# A minibinder against an ester cyclase

The target is an ester cyclase from Alphaproteobacteria, or possibly one domain of it.

Target sequence: MDGVCQQSEGHHRVPLFCCAGTRRPPVTPTEIVESFYADVWNHRDYDQARRIIAPDFRFRGSLDDERRGVEGFIDYNRGVHRALGDYTCTIREMIVDGGRVAAKMYFEGVHLDDFFGVPATGRTLHWMGAAFFEISDSQIQSLWVLGDIDGLKRQLGLTEAAWI

The design is an 85-residue minibinder that starts as: MSDLEAFLETDSPAAKRLREVLDSIDEGEEPSDEELPEVLVSVIKHIRRELERAGESSEEAEERLSGIIENFKELVRRRKERRAQ

Here is the predicted structure of the unmutated complex.
């Protein structure tokens, strides 16, 4: 299904796919966050990134890397995909309060290049994170992600086993 | 013969795909920064499955796969260098 249509108010809405052949731009905070992961991260749609991410974007990623602006984010996105093949972001849970969204995230990819100073291993790496979005004017203004970096580093052999 | 060279001789879909990419490089095409990782992942998945069937420990498999990944990168680099001459 190439198009998504949202027509309604209340809880007895028509299905999102009622508009034939036309995909609606994401508008709600939920739609924007879903597009951010599905389109931008998982399909590397950087034109969509430039549409839904504010020019002045403030970003801290799950890998403890900070970037400014949409182009800084795109550079980060490209670097992650180079190091991690088949990289995917999966929303496990989402809570929305107006223009603020919190998401419990799952990340996964195949270790293909230098990553945290560790040469490629071919292992499938995975970690969890909590993502906090600020959304206004149908664009992501800021994103702060705290990832389970300690768990990720243990998979890479850089830290001791879990402390407890 | 390296593990990667031996793999390239097989009829597996991943080996066919890798040969196609290498042929494209020889013909002057530049593979995208999306295509090479996809091919490498398919190669890794195939070879890991074979090493597991053969009973190799996780540590042994990891060492061989790390070498295969390095050889893959070197093979691509050499083909690009030949083309640039």
């Amino acid at each position: 299904m190439d198009g998504v249509c949202q027509q309604s108010e209340g809880h007895h809405r028509v299905p999102l796919f009622c508009c034939a052949g036309t995909r609606r731009p994401p508008v709600t905070p939920t739609e924007i966050v879903e597009s951010f992961y599905a389109d931008v991260w998982n399909h590397r749609d950087y034109d969509q990134a430039r549409r839904i991410i504010a020019p002045d974007f403030r970003f801290r990623g799950s890998l403890d890397d900070e970037r400014r602006g949409v182009e800084g984010f795109i550079d980060y996105n490209r670097g992650v995909h180079r190091a991690l093949g088949d990289y995917t972001c999966t929303i496990r849970e989402m809570i929305v309060d107006g223009g603020r969204v919190a998401a419990k995230m799952y990340f996964e990819g195949v270790h293909l290049d230098d990553f945290f100073g560790v040469p490629a291993t071919g292992r499938t790496l995975h970690w969890m994170g909590a993502a906090f979005f600020e959304i206004s004017d149908s664009q992501i203004q800021s994103l702060w992600v705290l990832g389970d970096i300690d768990g990720l580093k243990r998979q890479l052999g850089l830290t001791e086993a879990a402390w407890i | 013969m390296s593990d990667l060279e031996a793999f390239l001789e097989t009829d597996s879909p991943a080996a066919k795909r890798l040969r196609e990419v290498l042929d494209s490089i020889d013909e002057g095409e530049e593979p995208s920064d999306e295509e090479l990782p996809e091919v490498l992942v398919s190669v890794i998945k195939h070879i890991r499955r074979e090493l597991e069937r053969a009973g190799e420990s996780s540590e042994e498999a990891e060492e061989r796969l790390s070498g295969i990944i390095e050889n893959f990168k070197e093979l691509v680099r050499r083909r690009k260098e030949r083309r640039a001459q």

On the target, the site runs from Arg44 and a helix bearing Arg78, His81 and Arg82, past Gly85 and Asp86, to the nonpolar pair Val110 and Leu112, the adjoining Asp113, and the segment from Pro119 to Thr124. The binder meets it with helices 3 and 4.

Every structure and outcome here is computed, and none is measured. Each candidate is made from and compared with the parent sequence, the best design so far.

## Around the target's Leu112 and Arg123

The first candidate, V41I/K73S, ranks far worse. In the parent sequence, binder Val41 sits against target Gly85, Asp86, Val110 and Leu112, while binder Lys73 hydrogen-bonds to the target's Leu112 backbone and pairs with its Asp113. The candidate cannot be placed reliably. Isoleucine may crowd the patch, and serine is uncharged and probably too short to replace lysine, but the effects cannot be separated.

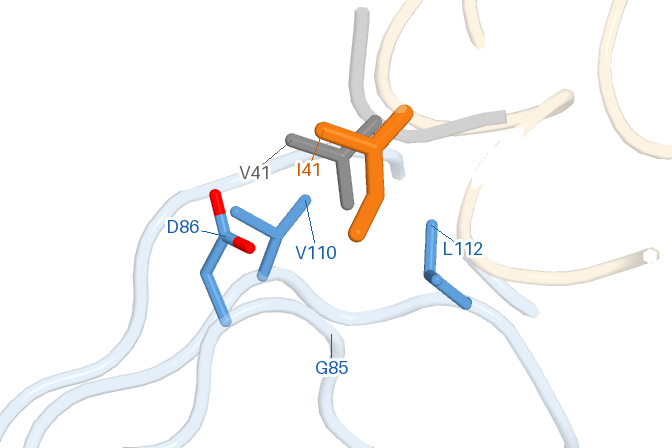
V41I, with the old side chain in gray, the new one in orange, and target Gly85, Asp86, Val110 and Leu112 in blue. Throughout, dashed lines are the polar contacts of just the one model drawn; some don't hold up in repeat predictions, and the text doesn't count them.

With E62A/I69F, predicted affinity decreases sharply. Alanine cannot make the salt bridge between binder Glu62 and target Arg123, and phenylalanine puts a rigid ring where binder Ile69 rests on target Ala120. Either could be responsible, and the modelled binding mode is too uncertain to read new contacts from.

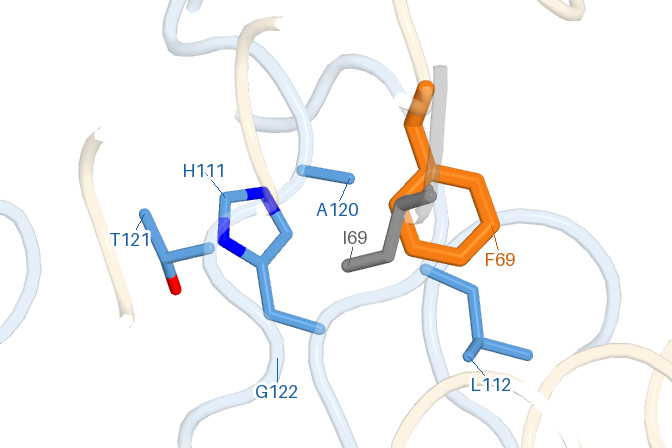
I69F beside target His111, Leu112 and Ala120 to Gly122.

E62V alone is predicted to be advantageous and enters the parent sequence. The binder gives up its salt bridge, but Val62 still lies against target Arg123 and now meets target Thr121 too. A branched nonpolar group apparently suits the threonine methyl and the arginine's aliphatic stem better than a charge does.

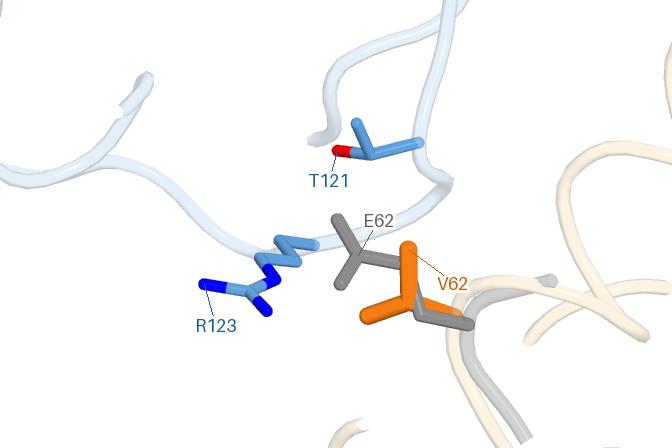
E62V with target Thr121 and Arg123.

V62A/R79A ranks worse than this new parent sequence. Binder Ala62 keeps its contact with target Arg123 but no longer reaches Thr121, while binder position 79 has no lasting contact in either form. The shorter side chain at 62 is the likelier cause, though it is not tested alone.

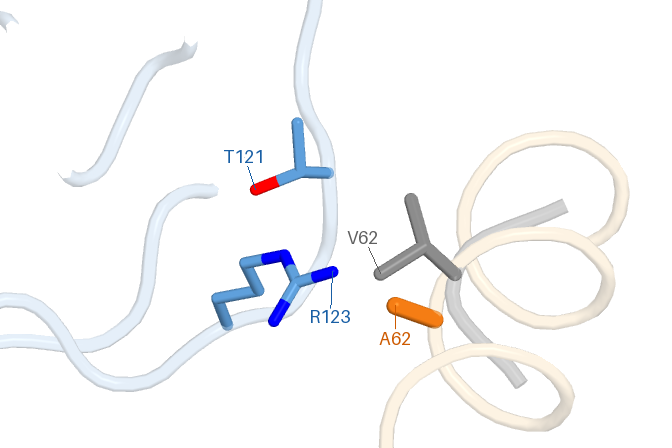
V62A with target Thr121 and Arg123.

## Facing the target's Val110, Leu112 and Gly122

The I44F/I69Q candidate is expected to be a much weaker binder. In the parent sequence, Ile44 covers target Val110 and Gly122, and Ile69 covers target Ala120. No dependable placement emerges for the candidate. Extra bulk at one position, or a polar amide at the other, could disturb this close nonpolar fit.

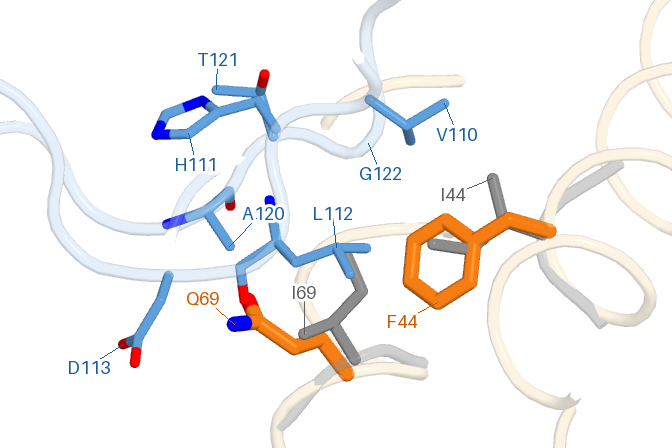
I44F/I69Q laid onto the parent sequence's pose, with target Val110 to Asp113 and Ala120 to Gly122.

For E34K/I44L, predicted affinity is far lower. Binder Glu34 forms a salt bridge with target Arg44 in the parent sequence, whereas the like-charged lysine hardly meets it. Binder Leu44 only grazes target Val110, Leu112 and Gly122. Charge repulsion and the shifted branch point of leucine are both plausible costs.

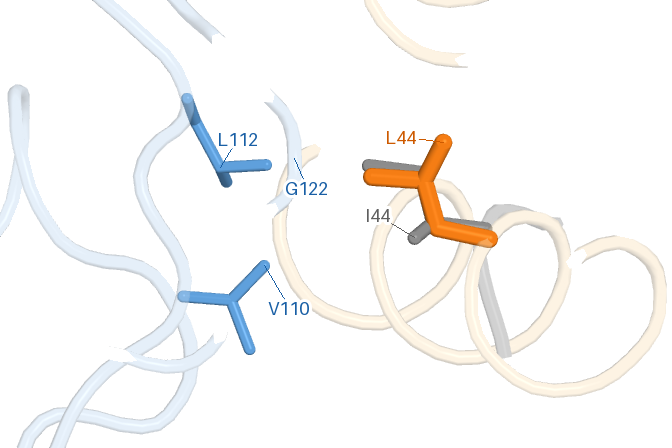
I44L among target Val110, Leu112 and Gly122.

The single substitution L40F is predicted to be damaging. Leucine and phenylalanine both lean on target Leu112, so the contacts do not explain the preference.

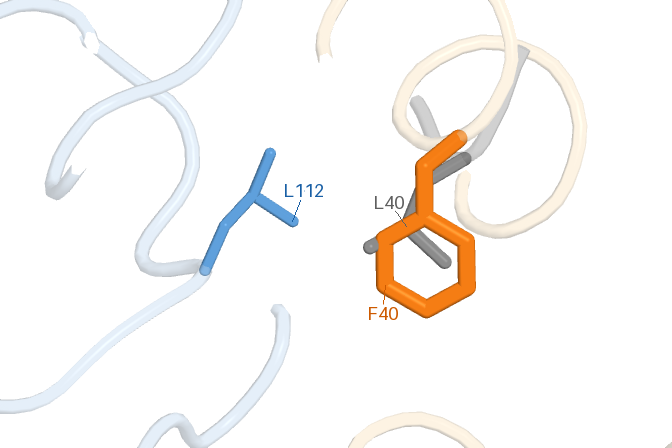
L40F next to target Leu112.

## Along the target backbone from Ala120 to Gly122

S66Q lowers predicted affinity. Binder Ser66 hydrogen-bonds to the backbone of target Ala120, and Gln66 instead lies against target Thr121. Its longer side chain presumably carries the polar group out of position, and the new packing does not seem to repay the lost bond.

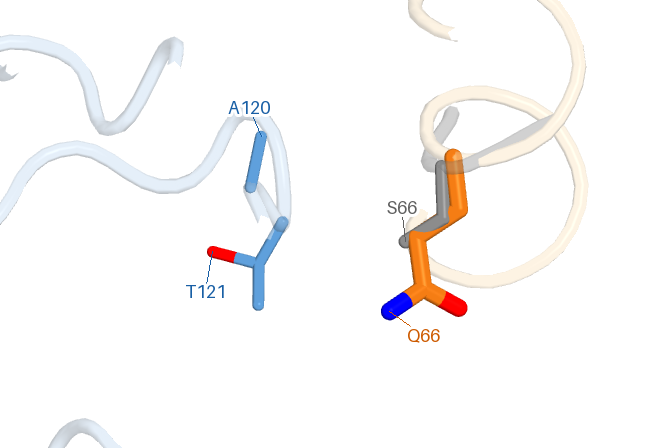
S66Q with target Ala120 and Thr121.

Next comes R48E/L65Q, which ranks worse. Binder Arg48 hydrogen-bonds to the backbone of target Gly122, which Glu48 scarcely reaches, and a carboxylate cannot replace arginine as a donor. Binder position 65 stays in marginal contact. The salt bridge from binder Glu34 to target Arg44 also disappears, so the cost may extend beyond the substituted positions.

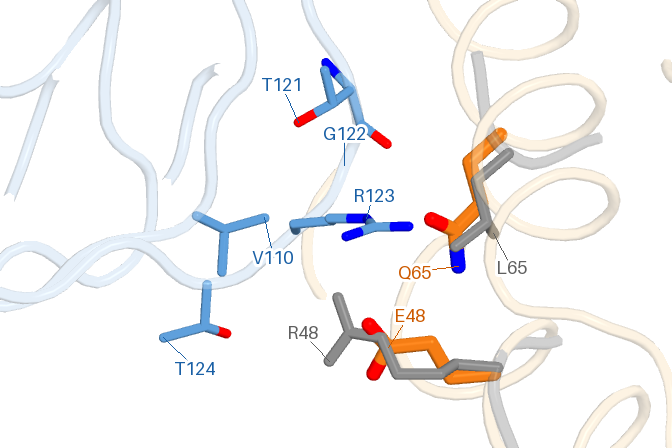
R48E/L65Q with target Val110 and Thr121 to Thr124.

With L65V/S66N, predicted affinity decreases greatly. Locally little changes: binder Asn66 keeps the bond to the target's Ala120 backbone, and binder Val65, like leucine, only brushes target Thr121 and Gly122. Binder Arg48, however, loses its bond to target Gly122. That bond is missing in the previous candidate too, which suggests that it matters.

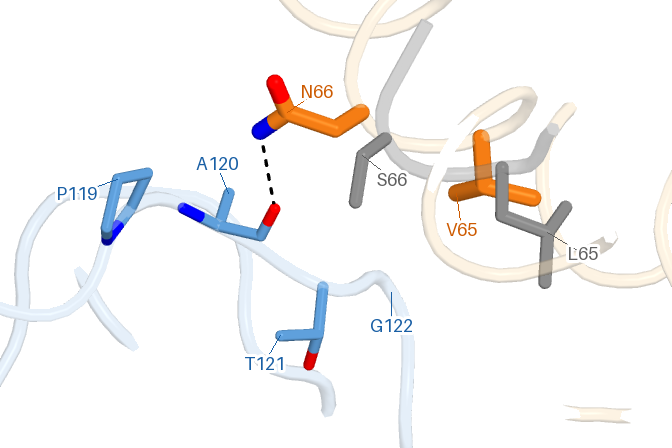
L65V/S66N along target Pro119 to Gly122.

## From the target's His81 and Arg82 across the site

D33E/P37N raises predicted affinity, and both substitutions are carried forward. Binder Asp33, paired with target Arg78 in the starting design, has no stable partner by this stage, and the longer glutamate reaches target Arg82. Binder Pro37 only skims target Leu112, whereas Asn37 settles against it and hydrogen-bonds to the backbone of target His81 and Arg82. An amide can satisfy exposed backbone groups as proline cannot, which may explain the gain, although Glu33 could share the credit.

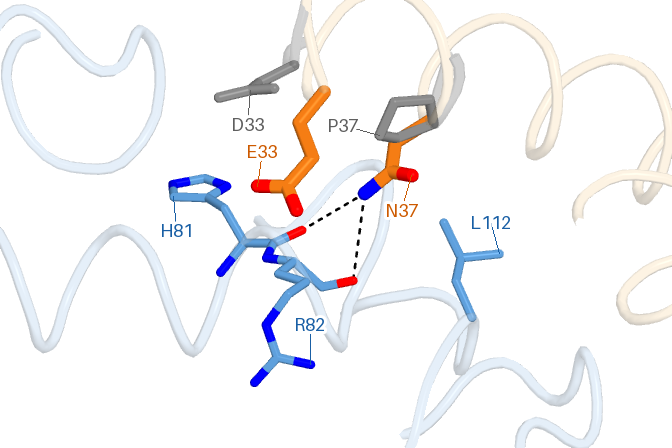
D33E/P37N with target His81, Arg82 and Leu112.

V41N/K73R is predicted to be strongly damaging. Binder Arg73 preserves lysine's interactions with target Leu112 and Asp113. Binder Asn41 gains a hydrogen bond to target Asp86 but loses valine's contact with target Val110. The binder's neighbouring residues shift too: Ile44 trades target Val110 for Leu112, and Asn37 moves against target Arg82, losing its His81 bond and Leu112 packing. Burying an amide at 41 probably costs more than its hydrogen bond returns.

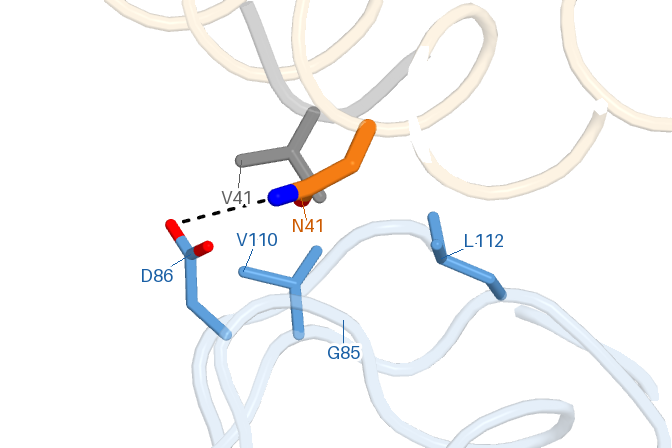
V41N among target Gly85, Asp86, Val110 and Leu112.

The E38S/S66H candidate is expected to be a stronger binder and becomes the parent sequence. Binder His66 retains the bond to the target's Ala120 backbone, and binder Ile69 gains contact with target Leu112. Binder Glu38 has no persistent contact, while Ser38 just reaches target Asp86, so removing the charge may ease repulsion. Against this, the binder loses the Asn37 bond to target Arg82, the Ile44 contact with target Val110 and the Lys45 salt bridge with target Asp86. The contacts thus explain the gain only partly, and neither substitution can be credited alone.

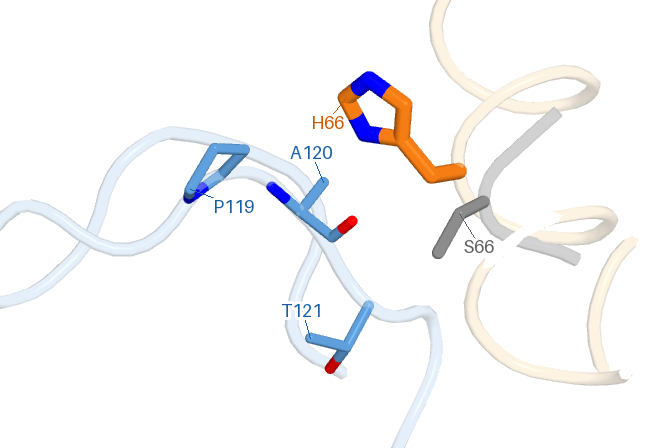
S66H beside target Pro119, Ala120 and Thr121.

## The target's arginine-rich edge and Asp86 loop

E33W ranks far worse. In the current parent sequence, Glu33 forms a salt bridge with target Arg44 and lies along target Arg82. Tryptophan contacts target His81 and Arg82 but cannot make that bridge. Although binder Asn37 regains its bond to target Arg82 and binder Lys45 its bridge to target Asp86, this basic edge seems to prefer a carboxylate to a large ring.

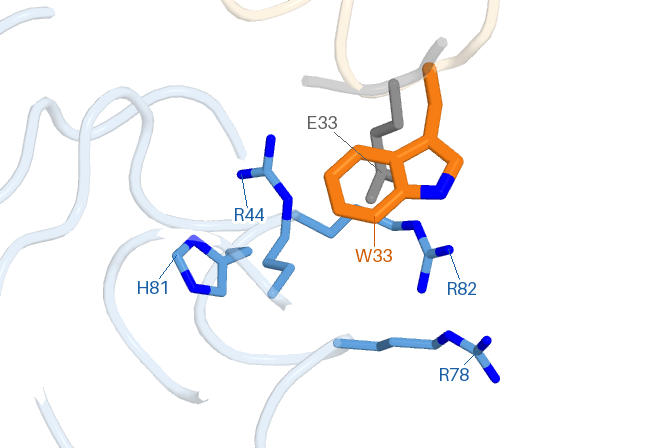
E33W with target Arg44, Arg78, His81 and Arg82.

For K45I/I69Y, predicted affinity is much lower. The binder adopts a different pose, with position 45 going from a glancing contact with target Val110 to no consistent contact. Binder Tyr69 leaves target Ala120, lies against target Gly85, Asp86 and Leu112, and hydrogen-bonds to that aspartate. Taken with the earlier candidate containing I69F, this suggests that a ring fits poorly in isoleucine's place, though both carry a second substitution.

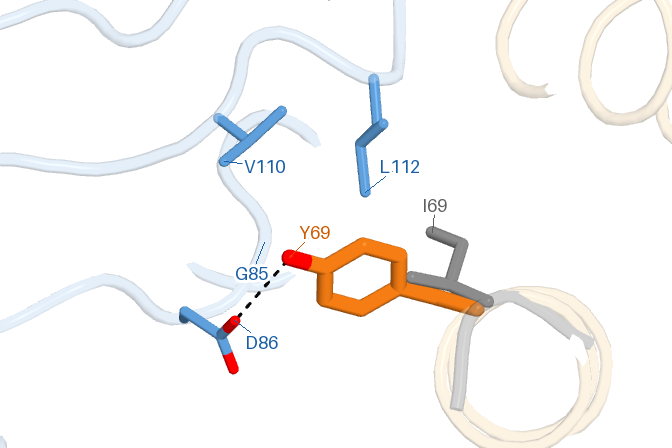
I69Y, with the old binder laid onto the new pose, near target Gly85, Asp86, Val110 and Leu112.

E33M/L40M is expected to give a weaker binder. Binder Met40 contacts target Leu112 as leucine does, and binder Met33 stays against target Arg82 but lacks the salt bridge to target Arg44. As with tryptophan, the missing charge is a reasonable explanation, although Met40 may contribute.

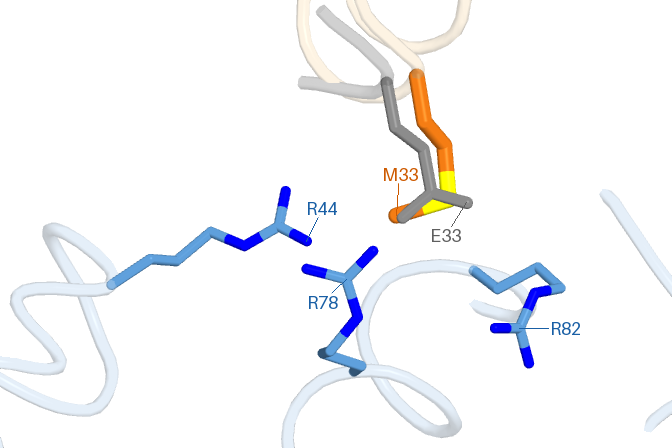
E33M with target Arg44, Arg78 and Arg82.

## The whole interface

The best design overall carries D33E/P37N/E38S/E62V/S66H. It ranks far better than the starting design, and its interface is predicted with confidence.

Final sequence: MSDLEAFLETDSPAAKRLREVLDSIDEGEEPSEEELNSVLVSVIKHIRRELERAGESSEEAVERLHGIIENFKELVRRRKERRAQ

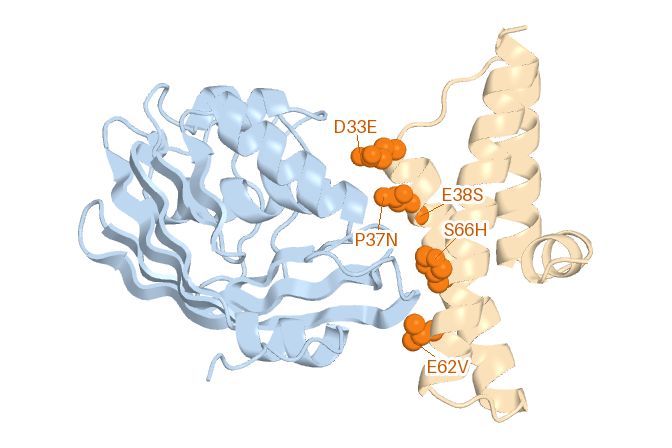
The final complex, with the target in pale blue, the binder in pale orange and side chains that differ from the start as orange spheres.

The predictions favor an aliphatic centre on the binder. Leu40, Val41, Ile44 and Ile69 cover the target surface formed by Gly85, Asp86, Val110, Leu112, Ala120 and Gly122. Binder Leu65 also meets target Gly122, and at binder position 62 valine is preferred to glutamate against target Thr121 and Arg123.

Around this centre, they favor side chains that hydrogen-bond to the target's backbone: binder Asn37 to His81, Arg48 to Gly122, His66 to Ala120 and Lys73 to Leu112. Binder Arg48 and Ser58 add bonds to target Thr124 and Arg123, respectively. The favored charges are an acid at binder position 33 for target Arg44 and a base at 73 for target Asp113.

The predictions argue against aromatic residues at binder positions 33 and 40 and glutamine at 66. Less directly, since the evidence comes from paired substitutions, they discourage enlarging, reshaping or adding polarity to 41, 44 and 69, shortening 62, and reversing the charge at 34 or 48.